# Reading a minibinder's interface with a cupin barrel

The target is a Cupin 2 conserved barrel domain-containing protein from Pseudomonadaceae; the sequence used may be a single domain of it.

Target sequence: MDPVEGSSVHGDAFDLQLRPFALGESVMGGVGDLGEEVGAVVEGSFDVFAADECYSLSAGEAIIIPPHEPRRWVCTSAAGLLYRVIVRMGTVQEGVS

The site lies mostly on the target's strands. It includes a strand edge from Gly60 to Ile64, a largely nonpolar surface bearing Phe14, Leu16, Val38, Ala40, Tyr83 and Val85, and a loop from Gly11 to Ala13.

Starting binder, 83 residues: PFPRYNFDFDKEKKTLTLRKKENPEEEITVDAAEAKEKNKGKGYKEIGEEQLAYAASNAGSSFSRAVLIFLYFLALVLLAFLN

In silico complex, binder last:
Amino acid sequence: MDPVEGSSVHGDAFDLQLRPFALGESVMGGVGDLGEEVGAVVEGSFDVFAADECYSLSAGEAIIIPPHEPRRWVCTSAAGLLYRVIVRMGTVQEGVS
Amino acid sequence: PFPRYNFDFDKEKKTLTLRKKENPEEEITVDAAEAKEKNKGKGYKEIGEEQLAYAASNAGSSFSRAVLIFLYFLALVLLAFLN
């Protein structure tokens, strides 16, 4: 099954989202926890706020956000499509250590 | 500053190329059609867990787990928009 717009995948150690955004729409934090994230702008443009900085990205650009770092994405175009992969911080599944 | 990348999907070749903004000579290309065929019949959850396990087995690498999963999945996602 391939991802489509508005899709998400919740794995044991990762989350994946492909999400459409409207102008000015924002999300804060990760998915689940504040894991290491790669965010990629597939369509439109976005600002991401992290480490007291603002990174402006447009289609064809990606950024890595380290674990534990609060982050906020804001769509700055009329419509945007944001791809996010977040790997959960070092937690072992099902109590296996 | 956080690492930033440019990515480019070639619709004719069905390839995704990732280049580091600070050093564009560092590039990696994934054949999205090959990736789709190799993962035929798998959902994205299974694919992601396999890629994480692969990344863990290569722990001597400087690439993060998120980057390894990101590139592979982004190639598959972009190919899906062509179908």

All structures and binding outcomes here are computed, and none comes from an experiment. Each step tests a binder mutation against the incumbent, the best design so far.

## Step 1: Phe73Thr

Problem: Phe73, in the binder's third helix, rests against target Phe14 and Leu16. What happens with a small, polar threonine there?

Solution: Predicted binding is improved, and this variant becomes the incumbent. Thr73 keeps the Leu16 contact and hydrogen-bonds to target Tyr83, while binder Glu49 and Ile69 take up contact with Phe14. The new bond may more than repay the loss of the ring.

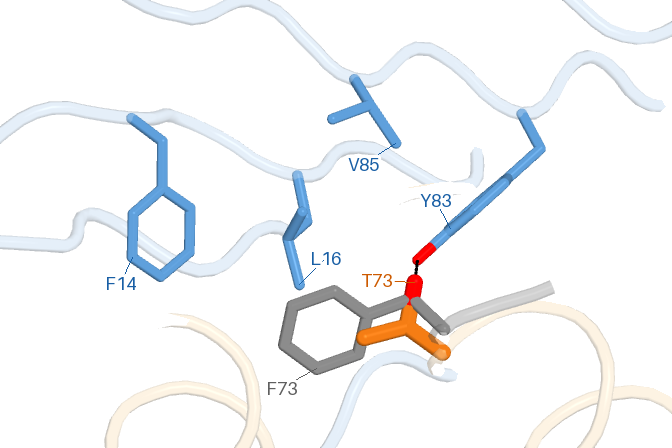
Phe73Thr, with the old side chain in gray, the new one in orange, and target Phe14, Leu16, Tyr83 and Val85 in blue. Dashes in these pictures mark polar contacts in a single prediction; only those that persist from model to model count as bonds in the text.

## Step 2: Leu74Arg

Problem: The neighboring binder residue, Leu74, lies against target Tyr83. How does arginine compare?

Solution: It comes out behind in the prediction, so Leu74 stays. Arg74 reaches target Val42 as well as Tyr83, but binder Phe70 loses target Val85 and binder Phe81 loses target Leu81. A charged group probably suits this nonpolar patch poorly.

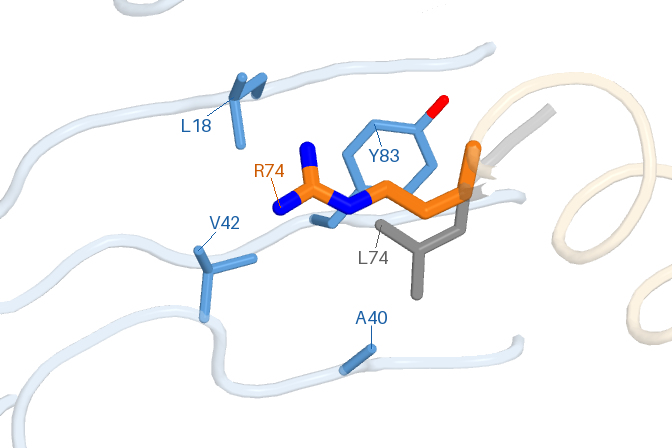
Leu74Arg beside target Leu18, Ala40, Val42 and Tyr83.

## Step 3: Gln51Ala

Problem: Gln51, in the binder's second helix, has no lasting contact with the target. Does trimming it to alanine matter?

Solution: The mutation is predicted to boost binding and is carried forward. Ala51 only grazes target Phe14. Nearby, binder Leu52 gains target Ala13, while binder Lys45 loses its salt bridge to target Asp12. Alanine may stabilize the helix or let it settle better, although its own contact explains little.

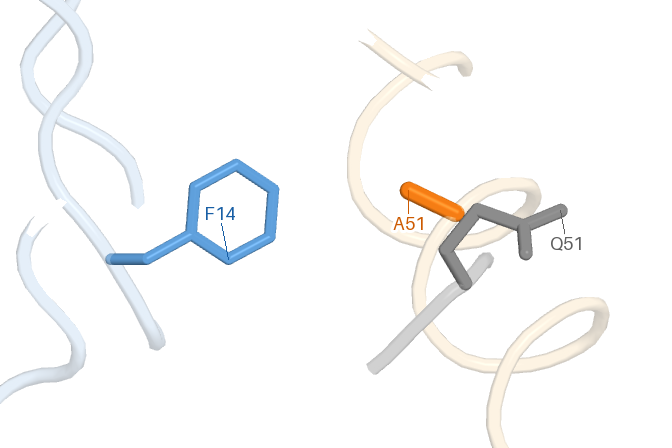
Gln51Ala near target Phe14.

## Step 4: Phe7Tyr

Problem: Phe7, on the binder's first strand, touches target Ala40, Val41, Gly60, Glu61 and Ala62, and shares a backbone hydrogen bond with Gly60. What does adding a hydroxyl do?

Solution: Predicted binding is reduced, and the incumbent keeps Phe7. Tyr7 retains the Gly60 bond and adds one to the Val41 backbone, but both it and binder Tyr5 lose contact with Ala62. Taking the hydroxyl out of water may cost more than its hydrogen bond returns.

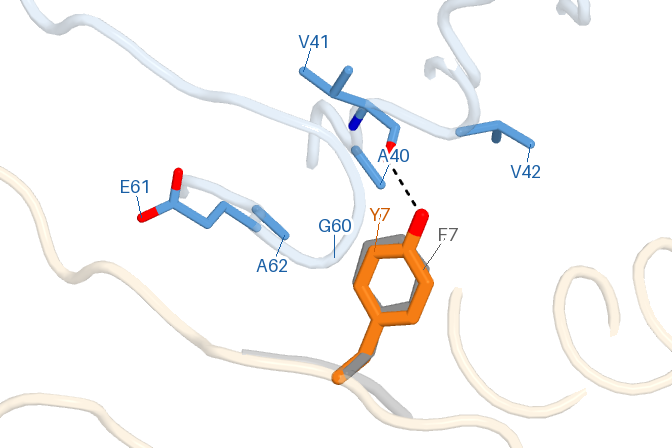
Phe7Tyr among target Ala40, Val41, Gly60, Glu61 and Ala62.

## Step 5: Leu52Trp

Problem: In the binder's second helix, Leu52 meets target Ala13 and Phe14. How does the much larger tryptophan fare?

Solution: The prediction is about level, so Leu52 remains. Trp52 touches the same residues, suggesting that its extra bulk finds little more to cover.

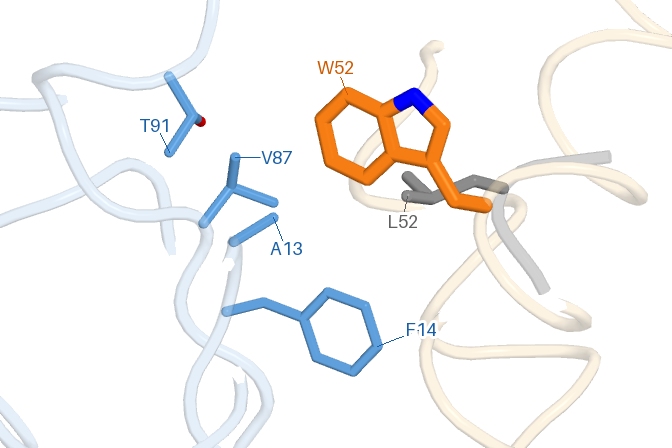
Leu52Trp with target Ala13, Phe14, Val87 and Thr91.

## Step 6: Lys21Arg

Problem: Lys21, in a binder loop, lies along target Glu61 and forms a salt bridge with it. What follows from a switch to arginine?

Solution: Predicted binding is essentially unchanged, and Lys21 stays. Arg21 preserves the salt bridge without the close packing, so either positive side chain seems to serve.

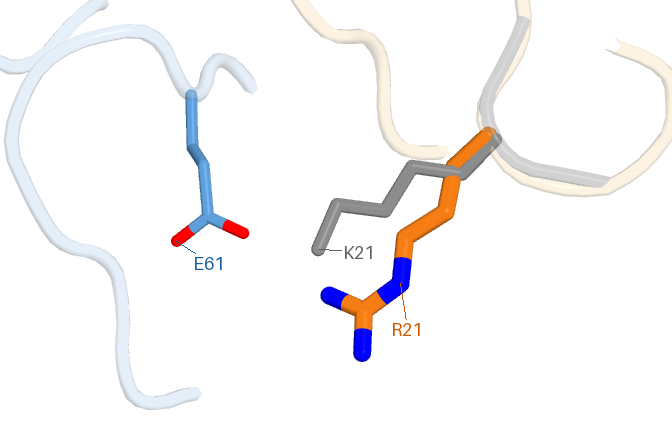
Lys21Arg next to target Glu61.

## Step 7: Thr73His

Problem: Binder Thr73 touches target Leu16 and hydrogen-bonds to Tyr83. What is the effect of histidine, a polar ring?

Solution: Histidine is predicted to diminish binding, so threonine is retained. His73 contacts target Phe14, Leu16 and Tyr83 but lacks the hydrogen bond, and binder Leu52 loses target Ala13 and Phe14. Polarity alone appears insufficient without the geometry to bond to Tyr83.

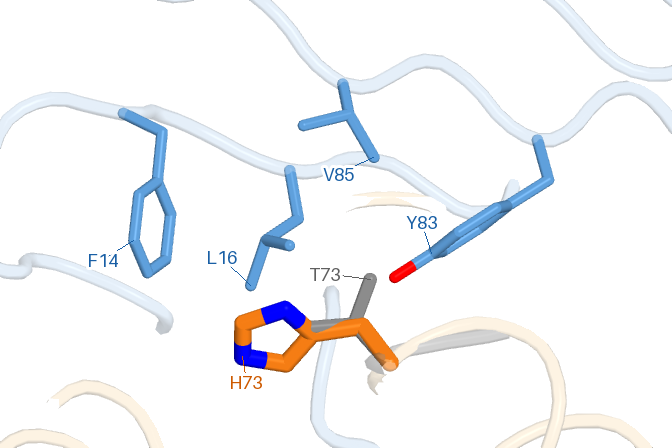
Thr73His amid target Phe14, Leu16, Tyr83 and Val85.

## Step 8: Phe7Leu

Problem: Binder Phe7 still spans target Ala40, Val41 and Gly60 to Ala62. What if leucine takes its place?

Solution: The two designs are roughly tied in the prediction, and Phe7 stays. Leu7 keeps only the Gly60 contact and backbone bond. Taken with the tyrosine result, this suggests that the position accommodates a nonpolar side chain with or without a ring.

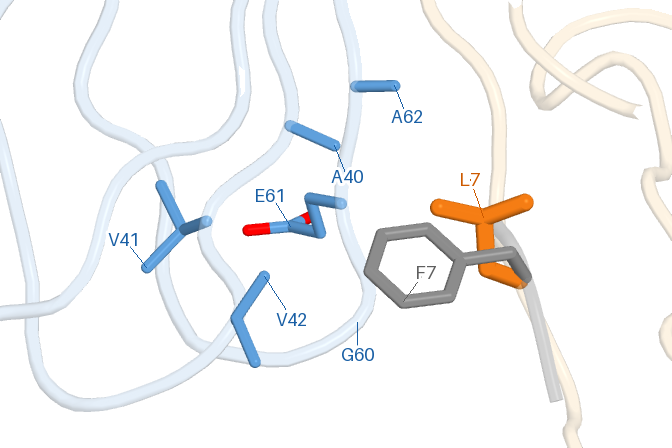
Phe7Leu with target Ala40, Val41, Gly60, Glu61 and Ala62.

## Step 9: Arg4Phe

Problem: Arg4, on the binder's first strand, leans against target Ile63. How does phenylalanine do beside this nonpolar partner?

Solution: Predicted binding is reduced, leaving Arg4 in place. Phe4 touches target Tyr55 and Leu57 along with Ile63, but the backbone of binder Phe2 loses its hydrogen bond to Tyr55. The added packing may come at the expense of a more valuable neighboring interaction.

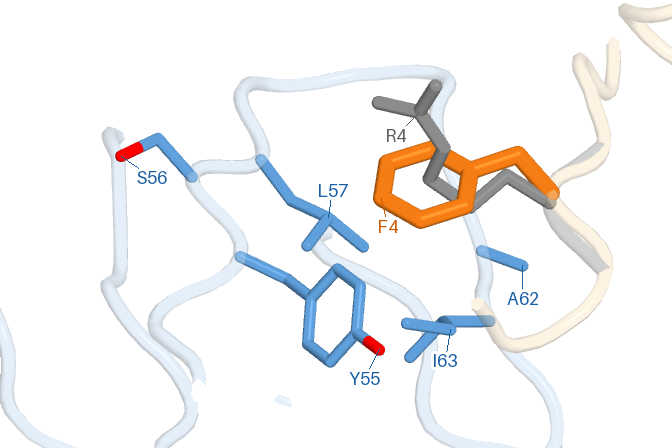
Arg4Phe beside target Tyr55, Leu57 and Ile63.

## Step 10: Asn6Asp

Problem: On the same binder strand, Asn6 just brushes target Gly60 and Glu61. What does a negative charge do here?

Solution: It makes little difference to predicted binding and is not adopted. Asp6 sits near the similarly charged Glu61, but water may screen the repulsion at such a peripheral position.

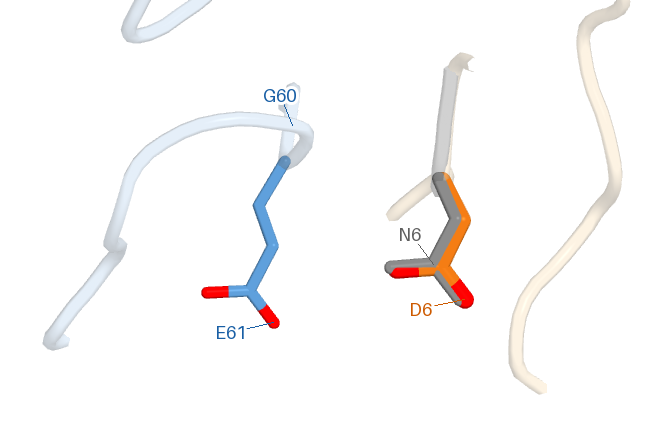
Asn6Asp near target Gly60 and Glu61.

## Step 11: Gly48Glu

Problem: Gly48, in the binder's second helix, makes only glancing contact with target Phe14. What happens when it becomes glutamate?

Solution: The variant comes out ahead in the prediction and becomes the incumbent. Glu48 lies along target Gly11 to Phe14 and hydrogen-bonds to the backbone of Asp12, Ala13 and Phe14. A carboxylate is a good acceptor for backbone NH groups, and these bonds likely outweigh repulsion from the Asp12 side chain.

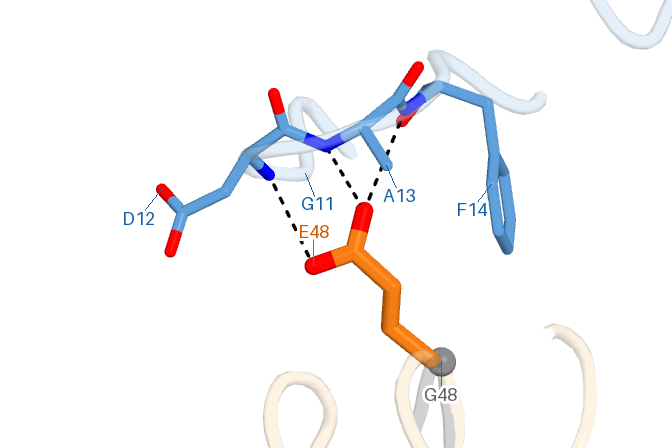
Gly48Glu alongside target Gly11, Asp12, Ala13 and Phe14.

## Step 12: Ala80Ser

Problem: Ala80, late in the binder's third helix, makes no consistent target contact in the incumbent. Does serine alter the outcome?

Solution: Predicted binding holds about steady, so Ala80 remains. Ser80 merely skims target Asp2 and Pro3, probably too lightly to matter.

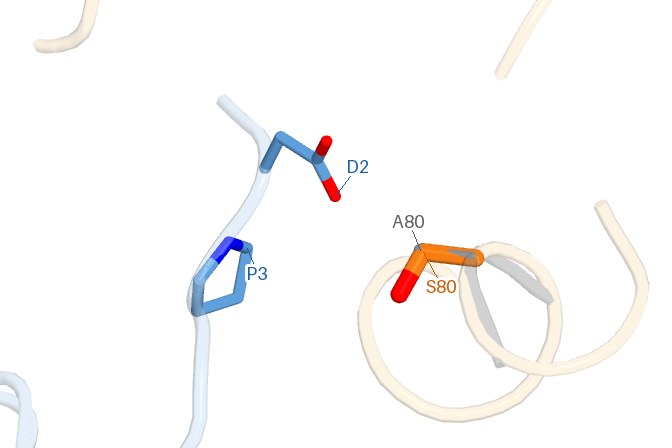
Ala80Ser near target Asp2 and Pro3.

## Step 13: Phe70His

Problem: From the binder's third helix, Phe70 contacts target Val38, Ala40, Ala62, Tyr83 and Val85. How does histidine's ring compare?

Solution: Predicted binding is sharply reduced, and Phe70 is kept. His70 holds Val38, Tyr83 and Val85 but loses Ala40 and Ala62, while binder Thr73 loses target Leu16. A smaller, more polar ring probably fills this hydrophobic pocket poorly, and contacts gained elsewhere do not compensate.

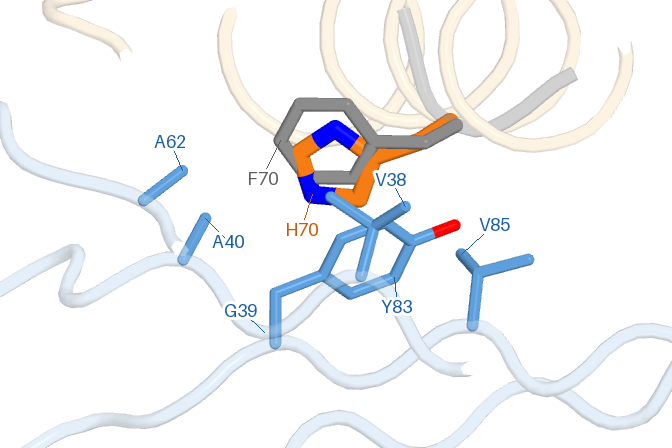
Phe70His among target Val38, Ala40, Ala62, Tyr83 and Val85.

## Step 14: Thr73Val

Problem: Binder Thr73 now touches target Phe14 and Leu16 while hydrogen-bonding to Tyr83. What does valine, with a methyl in place of the hydroxyl, do?

Solution: Valine falls behind in the prediction, so Thr73 stays. Val73 contacts Phe14, Leu16 and Tyr83 but cannot make the hydrogen bond. Because the two side chains are so alike in shape, the comparison points to the hydroxyl as threonine's advantage.

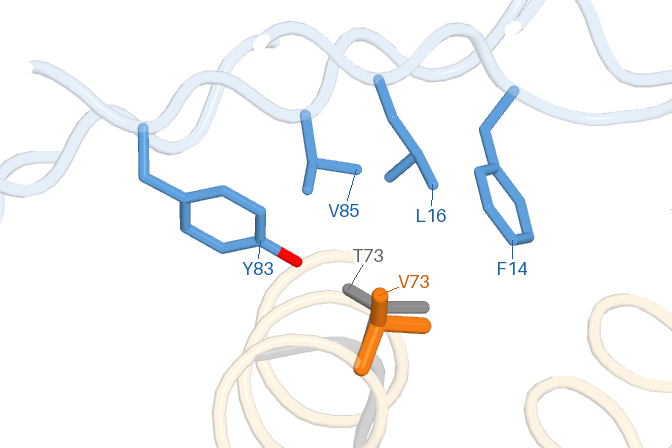
Thr73Val with target Phe14, Leu16, Tyr83 and Val85.

## Step 15: Asn6Ser

Problem: Binder Asn6 still only grazes target Gly60 and Glu61. How does the shorter serine fare?

Solution: The prediction hardly moves, and the incumbent stands. Ser6 makes the same faint contacts, which fits a minor role for this side chain.

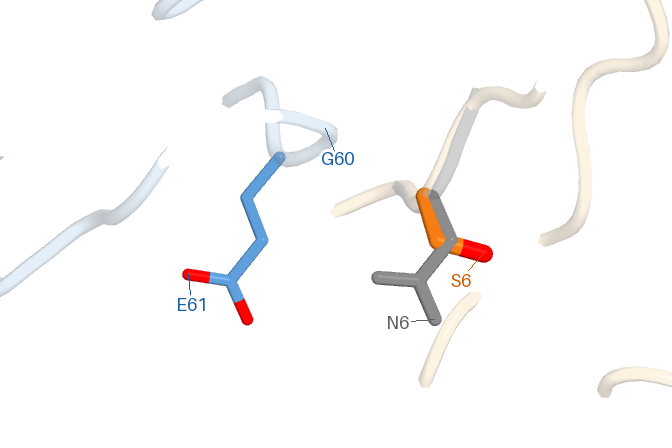
Asn6Ser beside target Gly60 and Glu61.

## Step 16: Lys45Gly

Problem: Lys45, in the binder's second helix, is in marginal contact with target Asp12. What comes of removing its side chain?

Solution: Predicted binding is about the same, and Lys45 is retained. Gly45 has no persistent target contact. With the earlier salt bridge already absent from the incumbent, there was probably little to lose.

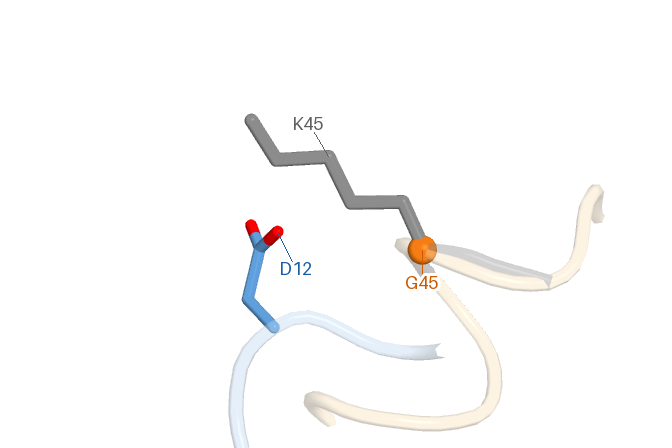
Lys45Gly near target Asp12.

## The final design: Gly48Glu + Gln51Ala + Phe73Thr

The incumbent from step 11 is the best of the series. It comes out far ahead of the starting design in the prediction, and its interface is modelled with confidence.

Final sequence: PFPRYNFDFDKEKKTLTLRKKENPEEEITVDAAEAKEKNKGKGYKEIEEEALAYAASNAGSSFSRAVLIFLYTLALVLLAFLN

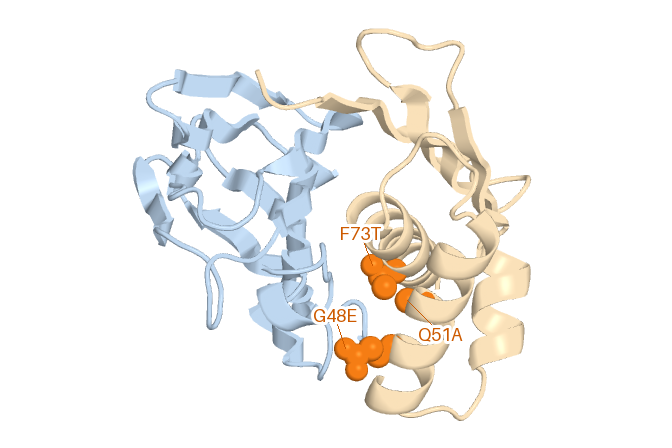
The whole final complex, with the target in pale blue, the binder in pale orange, and the side chains of Gly48Glu + Gln51Ala + Phe73Thr as orange spheres.

## What this target wants from a binder

On the binder's third helix, the predictions favor a large nonpolar ring at position 70, a threonine at 73 that can hydrogen-bond to target Tyr83, and leucine over arginine at 74. On the second helix, they favor glutamate at 48, engaging the target backbone from Asp12 to Phe14, and a compact alanine at 51.

Binder Pro3, Tyr5 and Phe7 pair through their backbones with target Ile64, Ala62 and Gly60, and either phenylalanine or leucine serves at 7. The substitutions tried at binder positions 6, 21, 45, 52 and 80 leave predicted binding about unchanged.

The predictions argue against adding polarity or charge at binder positions 7, 70 and 74, which face largely nonpolar surfaces. They also disfavor extra packing that costs a hydrogen bond, as with phenylalanine at 4 and histidine or valine at 73.